The starting design was a 64-residue minibinder, two helices joined by a loop, set against 5-formyltetrahydrofolate cyclo-ligase from Pucciniales.

Target sequence: MATSSSAMGMGVTTLKSVLRKQIRTNLSQLDETSIIQQSKSVCKIIKESNWYTSSKKIGCYLSMKNGELRTDEIILDAFSSGKEVYIPYCSSKTEMRMLRLENQSGFSNLLINRWGVREYLPSQVSTFESVDESLDLLLMPGLGFDRSGGRLGHGRGYYDRYLSKLKASSNDSQTPMPLLVGLGLTEQILPIGLELPTCETDHNLDLLVGPEGLIKFSTFSS

Starting binder sequence: MSRRKRRRRREQLRVLVPYVERQVDRIVREHRDSGRSPAELASALSRLIIIALQAAIQILEEAD

Co-folded model of the target and the binder:
């Protein structure tokens, strides 16, 4: 029945809403020292992984001070290793693009906004060509992760819409998708066996890296 | 409350039952197979129960 299909979608949305609230509450209680320690552990795992060391073009989010895994060390390592680094830029309420950071100096000079996140000034963005390059690797944030490749975003859908566009372009141009890697604090990773509710627009990860190790999902081919 | 809204609310609540059943089965199986502690099993089940109850409350409050 059409009503059943609509009600099923609203049920999943409600489950996601409840989960987001619970995870945000847990994260709000996490102190900075724990976030720093966990971030160092994850960075070490990434730097030692062949899928990272062999990558040339990476996408990586600019982390908030609290509530997510910090990416500064990863970005600095990528530059020192001669990689091209791309960062997300939300050009509208619904569209996210990837913009290339020219170098380490450009990263270090970004201003930190009121949420503790580095970002371009609007005047800086007008001078860059926005390019959705063929990335080897995309390091992705999330509010929560399960141990089966599920990722729960903050509810705005930026990454899922971006990945859908990338998938469509990949099919048309025969360009491979980037490796999708979630980065999570322990508090963002659900207990073994508990899976996130899913819908058709969600994209699964290839890998999840947390401070205790990494999980390869069925979509990870090498 | 209209008949259409009451039916929609009932259908939303019905989504929770199969979700909970699937997650209980998975959690129990994974913990049995992994040899993880009873405390870890209890924690996962407790998390699931709280999620389901809070979702049911949100659906029933109609302001949603």
């Amino acid at each position: 029945m059409a009503t059943s299909s609509s009600a099923m979608g609203m049920g999943v949305t409600t489950l996601k809403s409840v989960l987001r609230k619970q995870i945000r509450t847990n994260l709000s209680q996490l102190d900075e020292t724990s976030i720093i320690q966990q971030s160092k552990s994850v960075c070490k795992i990434i730097k030692e992984s062949n899928w990272y060391t062999s990558s040339k073009k990476i996408g990586c989010y600019l982390s908030m001070k609290n509530g997510e895994l910090r990416t500064d060390e990863i970005i600095l390592d990528a530059f020192s290793s001669g990689k091209e680094v791309y960062i997300p830029y939300c050009s509208s309420k619904t569209e996210m693009r990837m913009l290339r950071l020219e170098n380490q100096s450009g990263f270090s000079n970004l201003l930190i906004n009121r949420w503790g996140v580095r970002e371009y000034l609007p005047s800086q963005v007008s001078t860059f060509e926005s390019v959705d390059e063929s990335l080897d690797l995309l390091l992705m944030p999330g509010l929560g992760f399960d141990r089966s490749g599920g990722r729960l975003g903050h509810g705005r859908g930026y990454y899922d819409r971006y990945l859908s566009k990338l998938k469509a372009s990949s099919n048309d141009s025969q360009t491979p998708m980037p490796l999708l890697v979630g980065l999570g604090l322990t508090e963002q990773i659900l207990p073994i066996g508990l899976e996130l509710p899913t819908c058709e627009t969600d994209h699964n990860l290839d890998l999840l890296v947390g401070p205790e190790g990494l999980i390869k999902f069925s979509t990870f081919s090498s | 409350m209209s008949r259409r809204k009451r039916r929609r609310r009932r259908e939303q609540l019905r989504v929770l039952v199969p979700y909970v059943e699937r997650q209980v089965d998975r959690i129990v199986r994974e913990h049995r197979d992994s040899g993880r502690s009873p405390a870890e099993l209890a924690s996962a089940l407790s998390r699931l129960i709280i999620i389901a109850l809070q979702a049911a409350i949100q659906i029933l409050e109609e302001a949603d």

The binder lay across two parts of the target: a helical stretch near the N-terminus, including Leu15, Val18 and Gln22, and a loop running from Leu190 to Pro197. Both binder helices touched both parts. All structures and binding outcomes here were computed, not measured. Each step was compared with the baseline, the best design up to that point.

## Step 1: E11L/L16V/R47E/L48K

Against the baseline, E11L/L16V/R47E/L48K ranked far lower for predicted binding. The binder's Glu11 had only grazed the target, but Leu16 had rested on target Leu15, Arg47 had hydrogen-bonded to target Gln22, and both Arg47 and Leu48 had touched target Leu194. New charges beside that leucine may have been costly, though no reliable pose emerged to check.

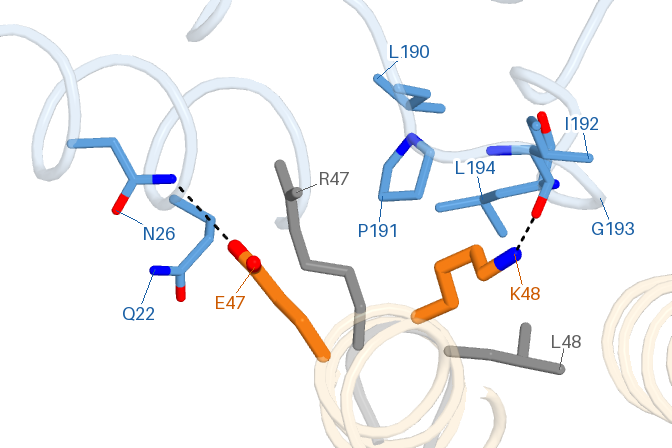
R47E and L48K near target Gln22 and Leu194, with old side chains gray, new ones orange and target residues blue. Each close-up shows one of several predicted models, with close polar atoms joined by dashes; only those that persist from model to model count as bonds in the text.

## Step 2: R8Q/L16Y/R26W/I51T

R8Q/L16Y/R26W/I51T was predicted to strongly disfavor binding, and the complex could not be placed with confidence. Tryptophan could not keep binder Arg26's salt bridge to target Glu195, and threonine offered target Leu19 a more polar partner. The other substitutions altered contacts with target Met10 and Leu15, so blame could not be assigned.

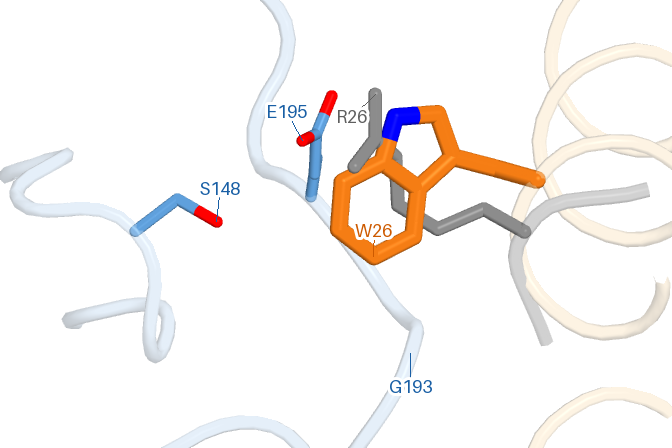
R26W beside target Ser148, Gly193 and Glu195.

## Step 3: L16F/Y19L/A44E/I59L

L16F/Y19L/A44E/I59L came out as likely much looser than the baseline, without a dependable pose. The binder lost the Tyr19 ring that lay against target Leu15 and Pro197, and gained a charge where Ala44 met target Pro191. Its side chains facing target Leu15 and Thr14 also changed shape at positions 16 and 59.

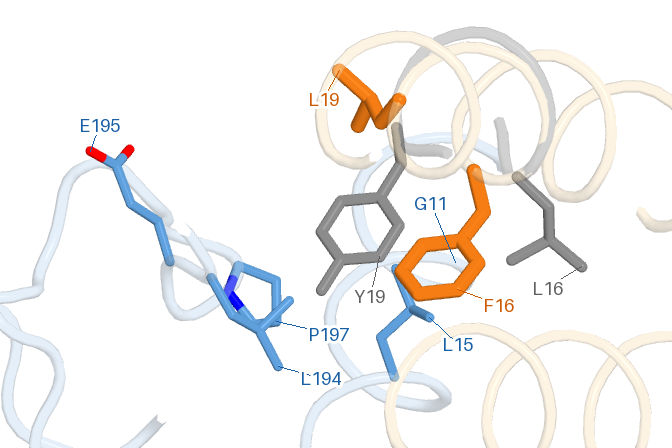
Y19L and L16F laid onto the earlier design's pose, near target Leu15 and Pro197.

## Step 4: R7L/Y19E/L48A/Q54N

Given R7L/Y19E/L48A/Q54N, binding was expected to fall far short of the baseline. Binder Arg7 had no steady contact, but the other substitutions shortened side chains touching target Leu15, Pro197, Leu194 and Val18. Lost nonpolar packing was a plausible cause, although the resulting pose was too uncertain to read.

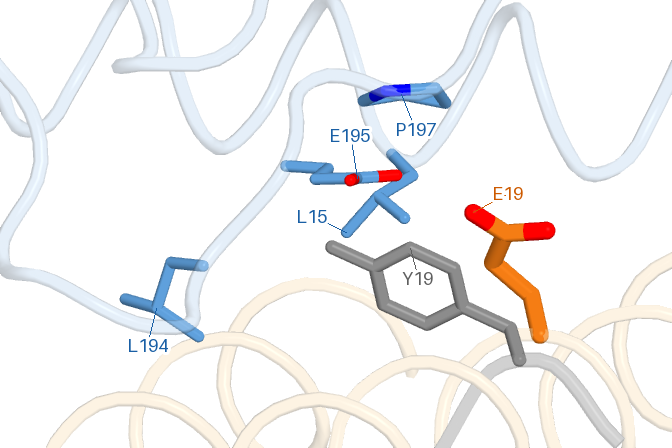
Y19E near target Leu15, Leu194, Glu195 and Pro197.

## Step 5: R47Y

R47Y strengthened predicted binding. The binder's arginine had hydrogen-bonded to target Gln22 and touched Leu194. Tyrosine gave up that bond but packed against target Gln22, Leu190, Pro191 and Leu194, while binder Ile51 also reached Gln22. A broad ring apparently suited this largely nonpolar patch better than a flexible, charged chain. The variant became the baseline.

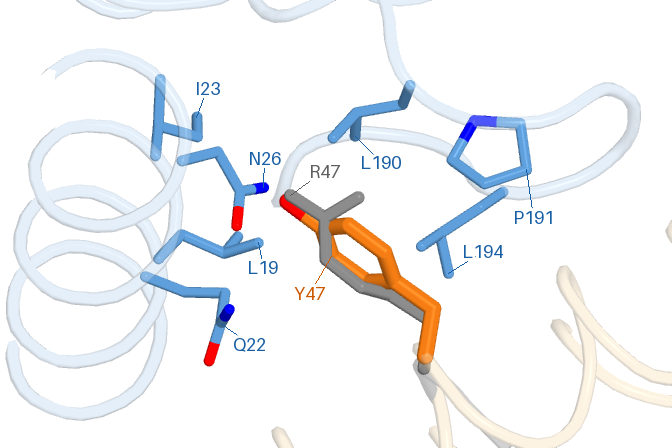
R47Y among target Gln22, Leu190, Pro191 and Leu194.

## Step 6: R8D/Q23N

Benchmarked against that baseline, R8D/Q23N ranked higher for predicted binding. Binder position 8 traded glancing contacts with target Ser6 and Met10 for one with Ala7. Asn23 kept glutamine's packing on target Leu194 and its hydrogen bond to the Glu195 backbone, and binder Gln12 picked up target Gly11. These small shifts did not clearly explain the gain. Both substitutions were carried forward.

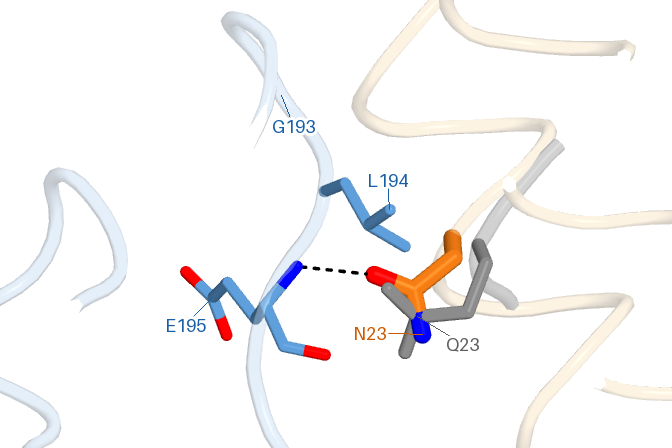
Q23N beside target Gly193, Leu194 and Glu195.

## Step 7: Y47F

Y47F had a roughly neutral influence on modelled binding. Phenylalanine kept the tyrosine's contacts and added target Leu19, suggesting that the ring mattered more than its hydroxyl. The baseline kept Tyr47.

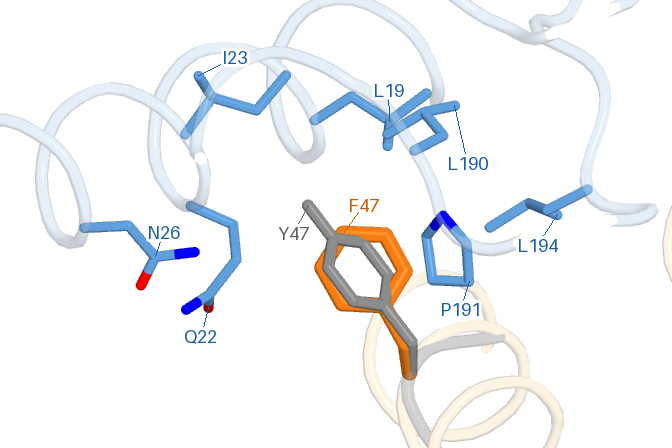
Y47F with target Leu19, Gln22, Leu190, Pro191 and Leu194.

## Step 8: Q12E/N23K/Y47R/A55L

The prediction for Q12E/N23K/Y47R/A55L was much looser binding, with no trustworthy pose. Restoring the binder's arginine undid step 5. The other substitutions put charges by target Ala7, Met10 and Gly11 and by the Glu195 backbone, and added bulk against target Leu15. Any of them could have contributed.

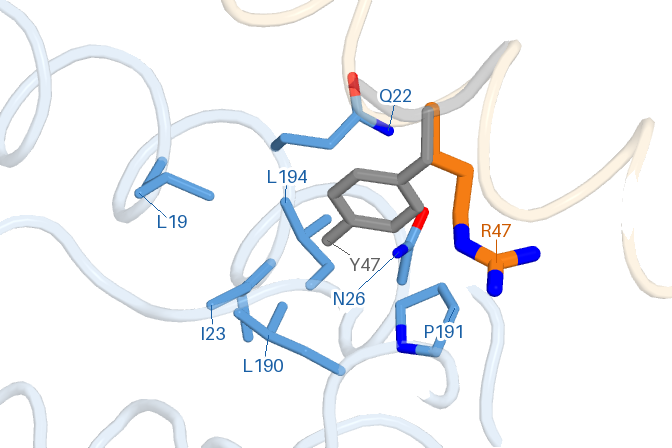
Y47R laid onto the earlier design's pose, near target Gln22, Pro191 and Leu194.

## Step 9: L16K

With L16K, the binder was expected to fall short of the baseline. Lysine still touched target Leu15 and also reached Thr14, to which binder Gln12 gained a hydrogen bond. However, binder Ala55, Gln58 and Ile59 lost their contacts with those target residues. Replacing leucine here seemed to unsettle the second helix's fit.

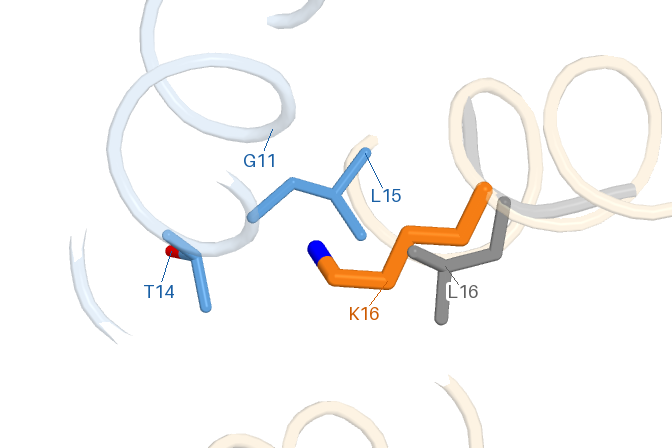
L16K near target Gly11, Thr14 and Leu15.

## Step 10: I50T

I50T left predicted binding about as it was. Both side chains merely brushed target Gln22, so this binder position probably contributed little. The substitution was not kept.

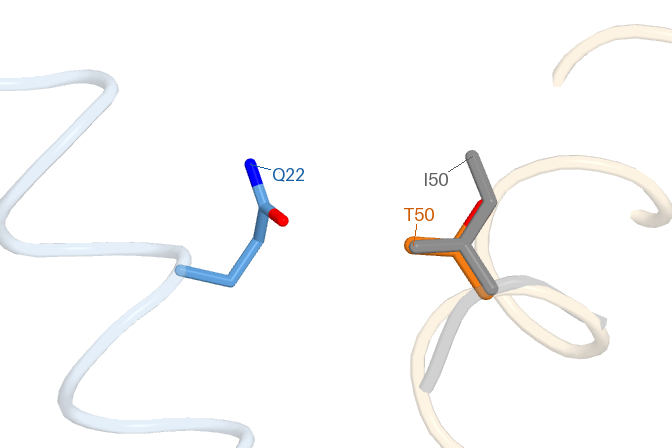
I50T beside target Gln22.

## Step 11: E11D

E11D ranked about level with the baseline for predicted binding and was set aside. The shorter acid kept target Ala7, touched Thr3 and hydrogen-bonded to the backbone of Ser4, which glutamate had packed against. Binder Arg36 also came near the like-charged target Arg147. The new hydrogen bond brought no evident net benefit.

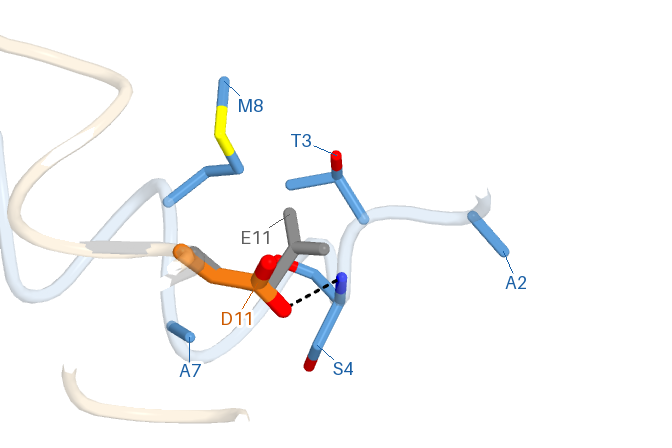
E11D near target Thr3, Ser4 and Ala7.

## Step 12: E11M/Y47E

E11M/Y47E disfavored binding in the prediction. Binder Met11 added target Met8 to its contacts with Ser4 and Ala7. Glu47 kept target Pro191 and Leu194 but lost Gln22 and Leu190, and binder Ile51 lost Gln22 too. Exchanging the ring for a charge was the likelier cause, though it was not tested alone.

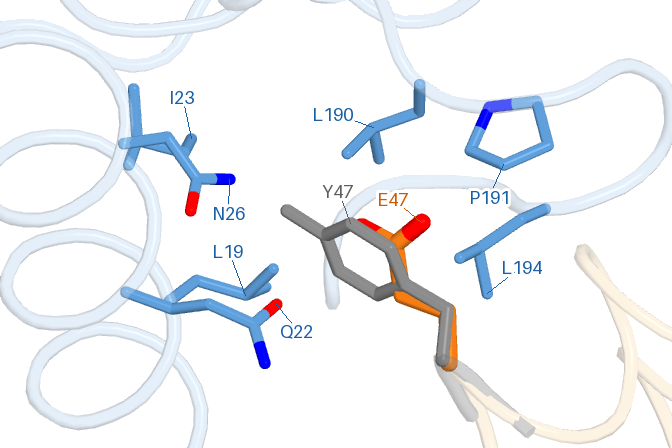
Y47E among target Gln22, Leu190, Pro191 and Leu194.

## Step 13: R9M/E11V/I51V/Q54E

R9M/E11V/I51V/Q54E was modelled as likely tighter than the baseline. Binder Val11 packed on target Ala7 and Met8 rather than Ser4 and Ala7, a sensible nonpolar match. Val51 kept target Val18 and Leu19 while releasing Gln22, Glu54 stayed on target Val18, and position 9 still had no steady contact. No substitution could be credited individually, and all entered the baseline.

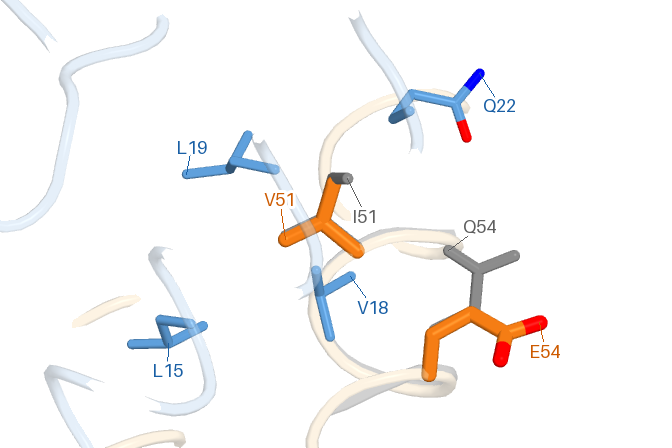
I51V and Q54E near target Val18, Leu19 and Gln22.

## Step 14: S43E/E62D

Given S43E/E62D, the variant was expected to roughly equal the baseline. Binder position 43 had no lasting contact either way, and shortening Glu62 removed only a faint touch on target Thr14. Neither substitution was retained.

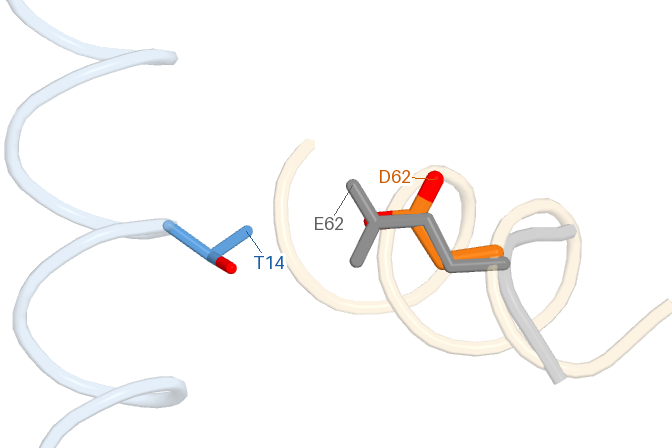
E62D near target Thr14.

## Step 15: Q12I/A55N

Q12I/A55N greatly weakened predicted binding. Binder Ile12 kept target Met10 and Gly11 but lost Ala7. Asn55 stayed on target Leu15, reached Val18 and hydrogen-bonded to the Thr14 backbone. Meanwhile, binder Asp8, Leu16 and Val51 lost target Ala7, Leu15 and Val18, respectively. A larger, polar residue in alanine's place may have pushed its neighbors away, but Q12I could also have been responsible.

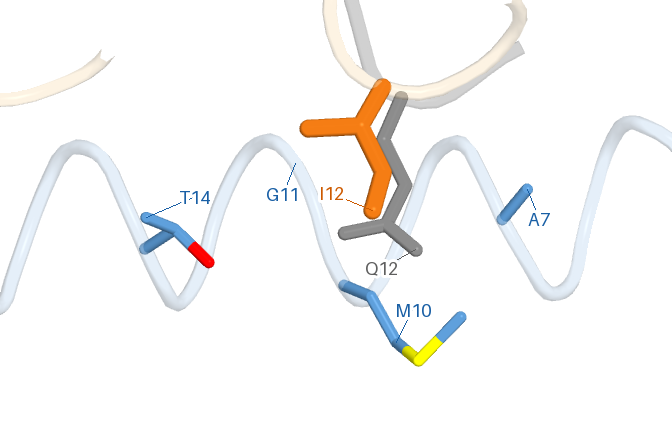
Q12I beside target Ala7, Met10, Gly11 and Thr14.

## Step 16: D8E

Compared with the baseline, D8E ranked about equally for predicted binding. Either acid packed on target Ala7, suggesting that length mattered little here, and binder His31 gained a contact with target Ile192. Asp8 stayed.

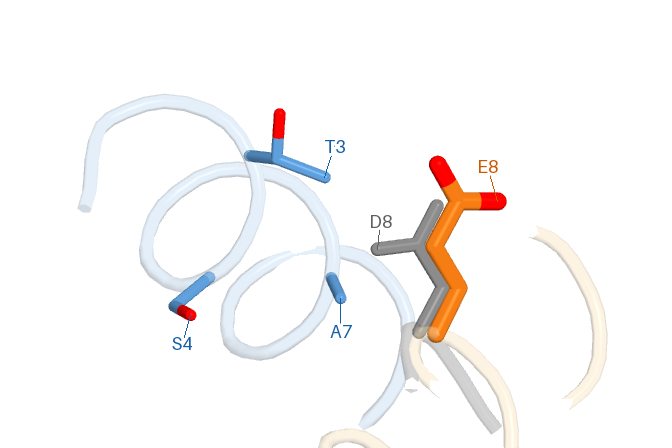
D8E near target Thr3, Ser4 and Ala7.

## Step 17: Y19E/R26L

Y19E/R26L was computed to strongly disfavor binding. Binder Glu19 still touched target Leu15 but lost Pro197 and the tyrosine's hydrogen bond to the Glu195 backbone. Leu26 kept its packing on target Gly193 and Glu195 but lost the salt bridge. Binder Arg22 formed a salt bridge with Glu195 instead, which apparently could not offset the combined losses.

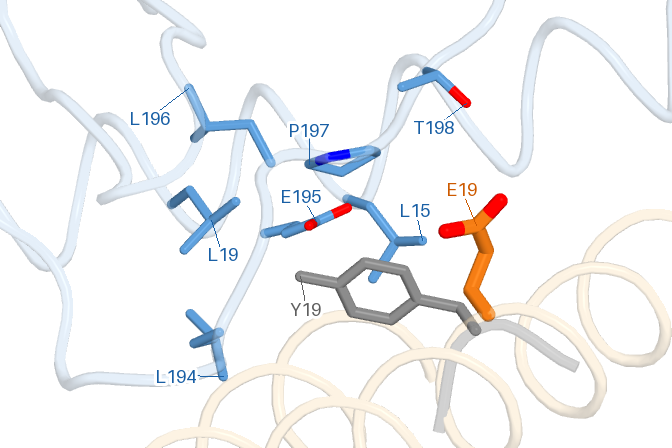
Y19E among target Leu15, Glu195 and Pro197.

## Step 18: R26Q/I27Y/Y47N/A55L

R26Q/I27Y/Y47N/A55L registered as likely far looser than the baseline, and no convincing pose was found. The binder lost the charge that paired with target Glu195 and the ring at position 47. It also gained bulk against target Gly193, Leu194 and Leu15. These effects could not be separated.

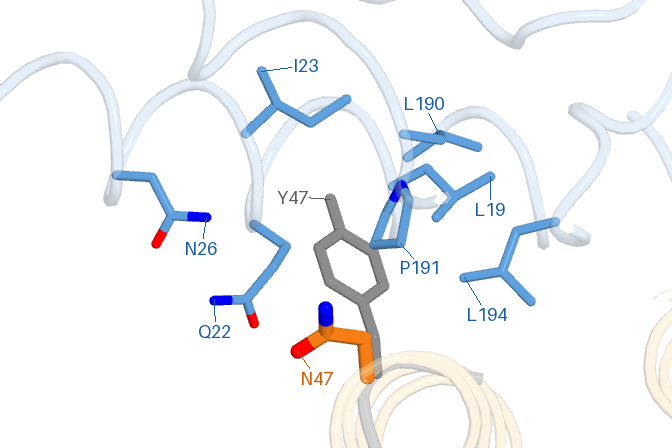
Y47N near target Gln22, Leu190, Pro191 and Leu194.

## The final design

The best design came from step 13 and carried R8D/R9M/E11V/Q23N/R47Y/I51V/Q54E. Its predicted binding was far better than the starting design's, and its interface was modelled with confidence.

Final binder sequence: MSRRKRRDMRVQLRVLVPYVERNVDRIVREHRDSGRSPAELASALSYLIIVALEAAIQILEEAD

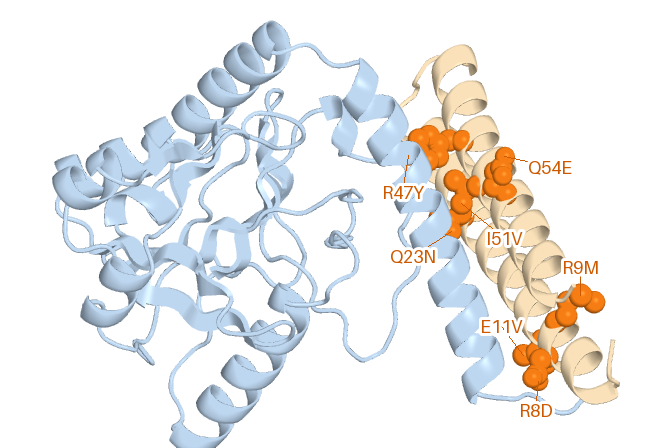
The final complex, with the target pale blue, the binder pale orange and side chains that differ from the start as orange spheres.

## What this target wants

The predictions most clearly favored an aromatic ring at binder position 47, against target Gln22, Leu190, Pro191 and Leu194. Tyrosine and phenylalanine served about equally. They also favored leucine over lysine at binder position 16, on target Leu15.

Other preferences rested on combined substitutions and were less certain. Along the target loop, the favored binder had Tyr19 on Pro197, Tyr19 and Asn23 hydrogen-bonding to the Glu195 backbone, Arg26 pairing with that glutamate's charge, and nonpolar Ile27 and Leu48 on Leu194. Along the target's helical stretch, it had compact side chains: Val11 on Ala7 and Met8, Val51 on Val18 and Leu19, and Ala55 on Leu15. Binder positions 43, 50 and 62 tolerated the substitutions tried.

The predictions argued against putting charges on the nonpolar patches, removing the ring at position 19 or 47, dropping Arg26, or enlarging Ala55. They also gave no reason to trade established packing for an extra hydrogen bond.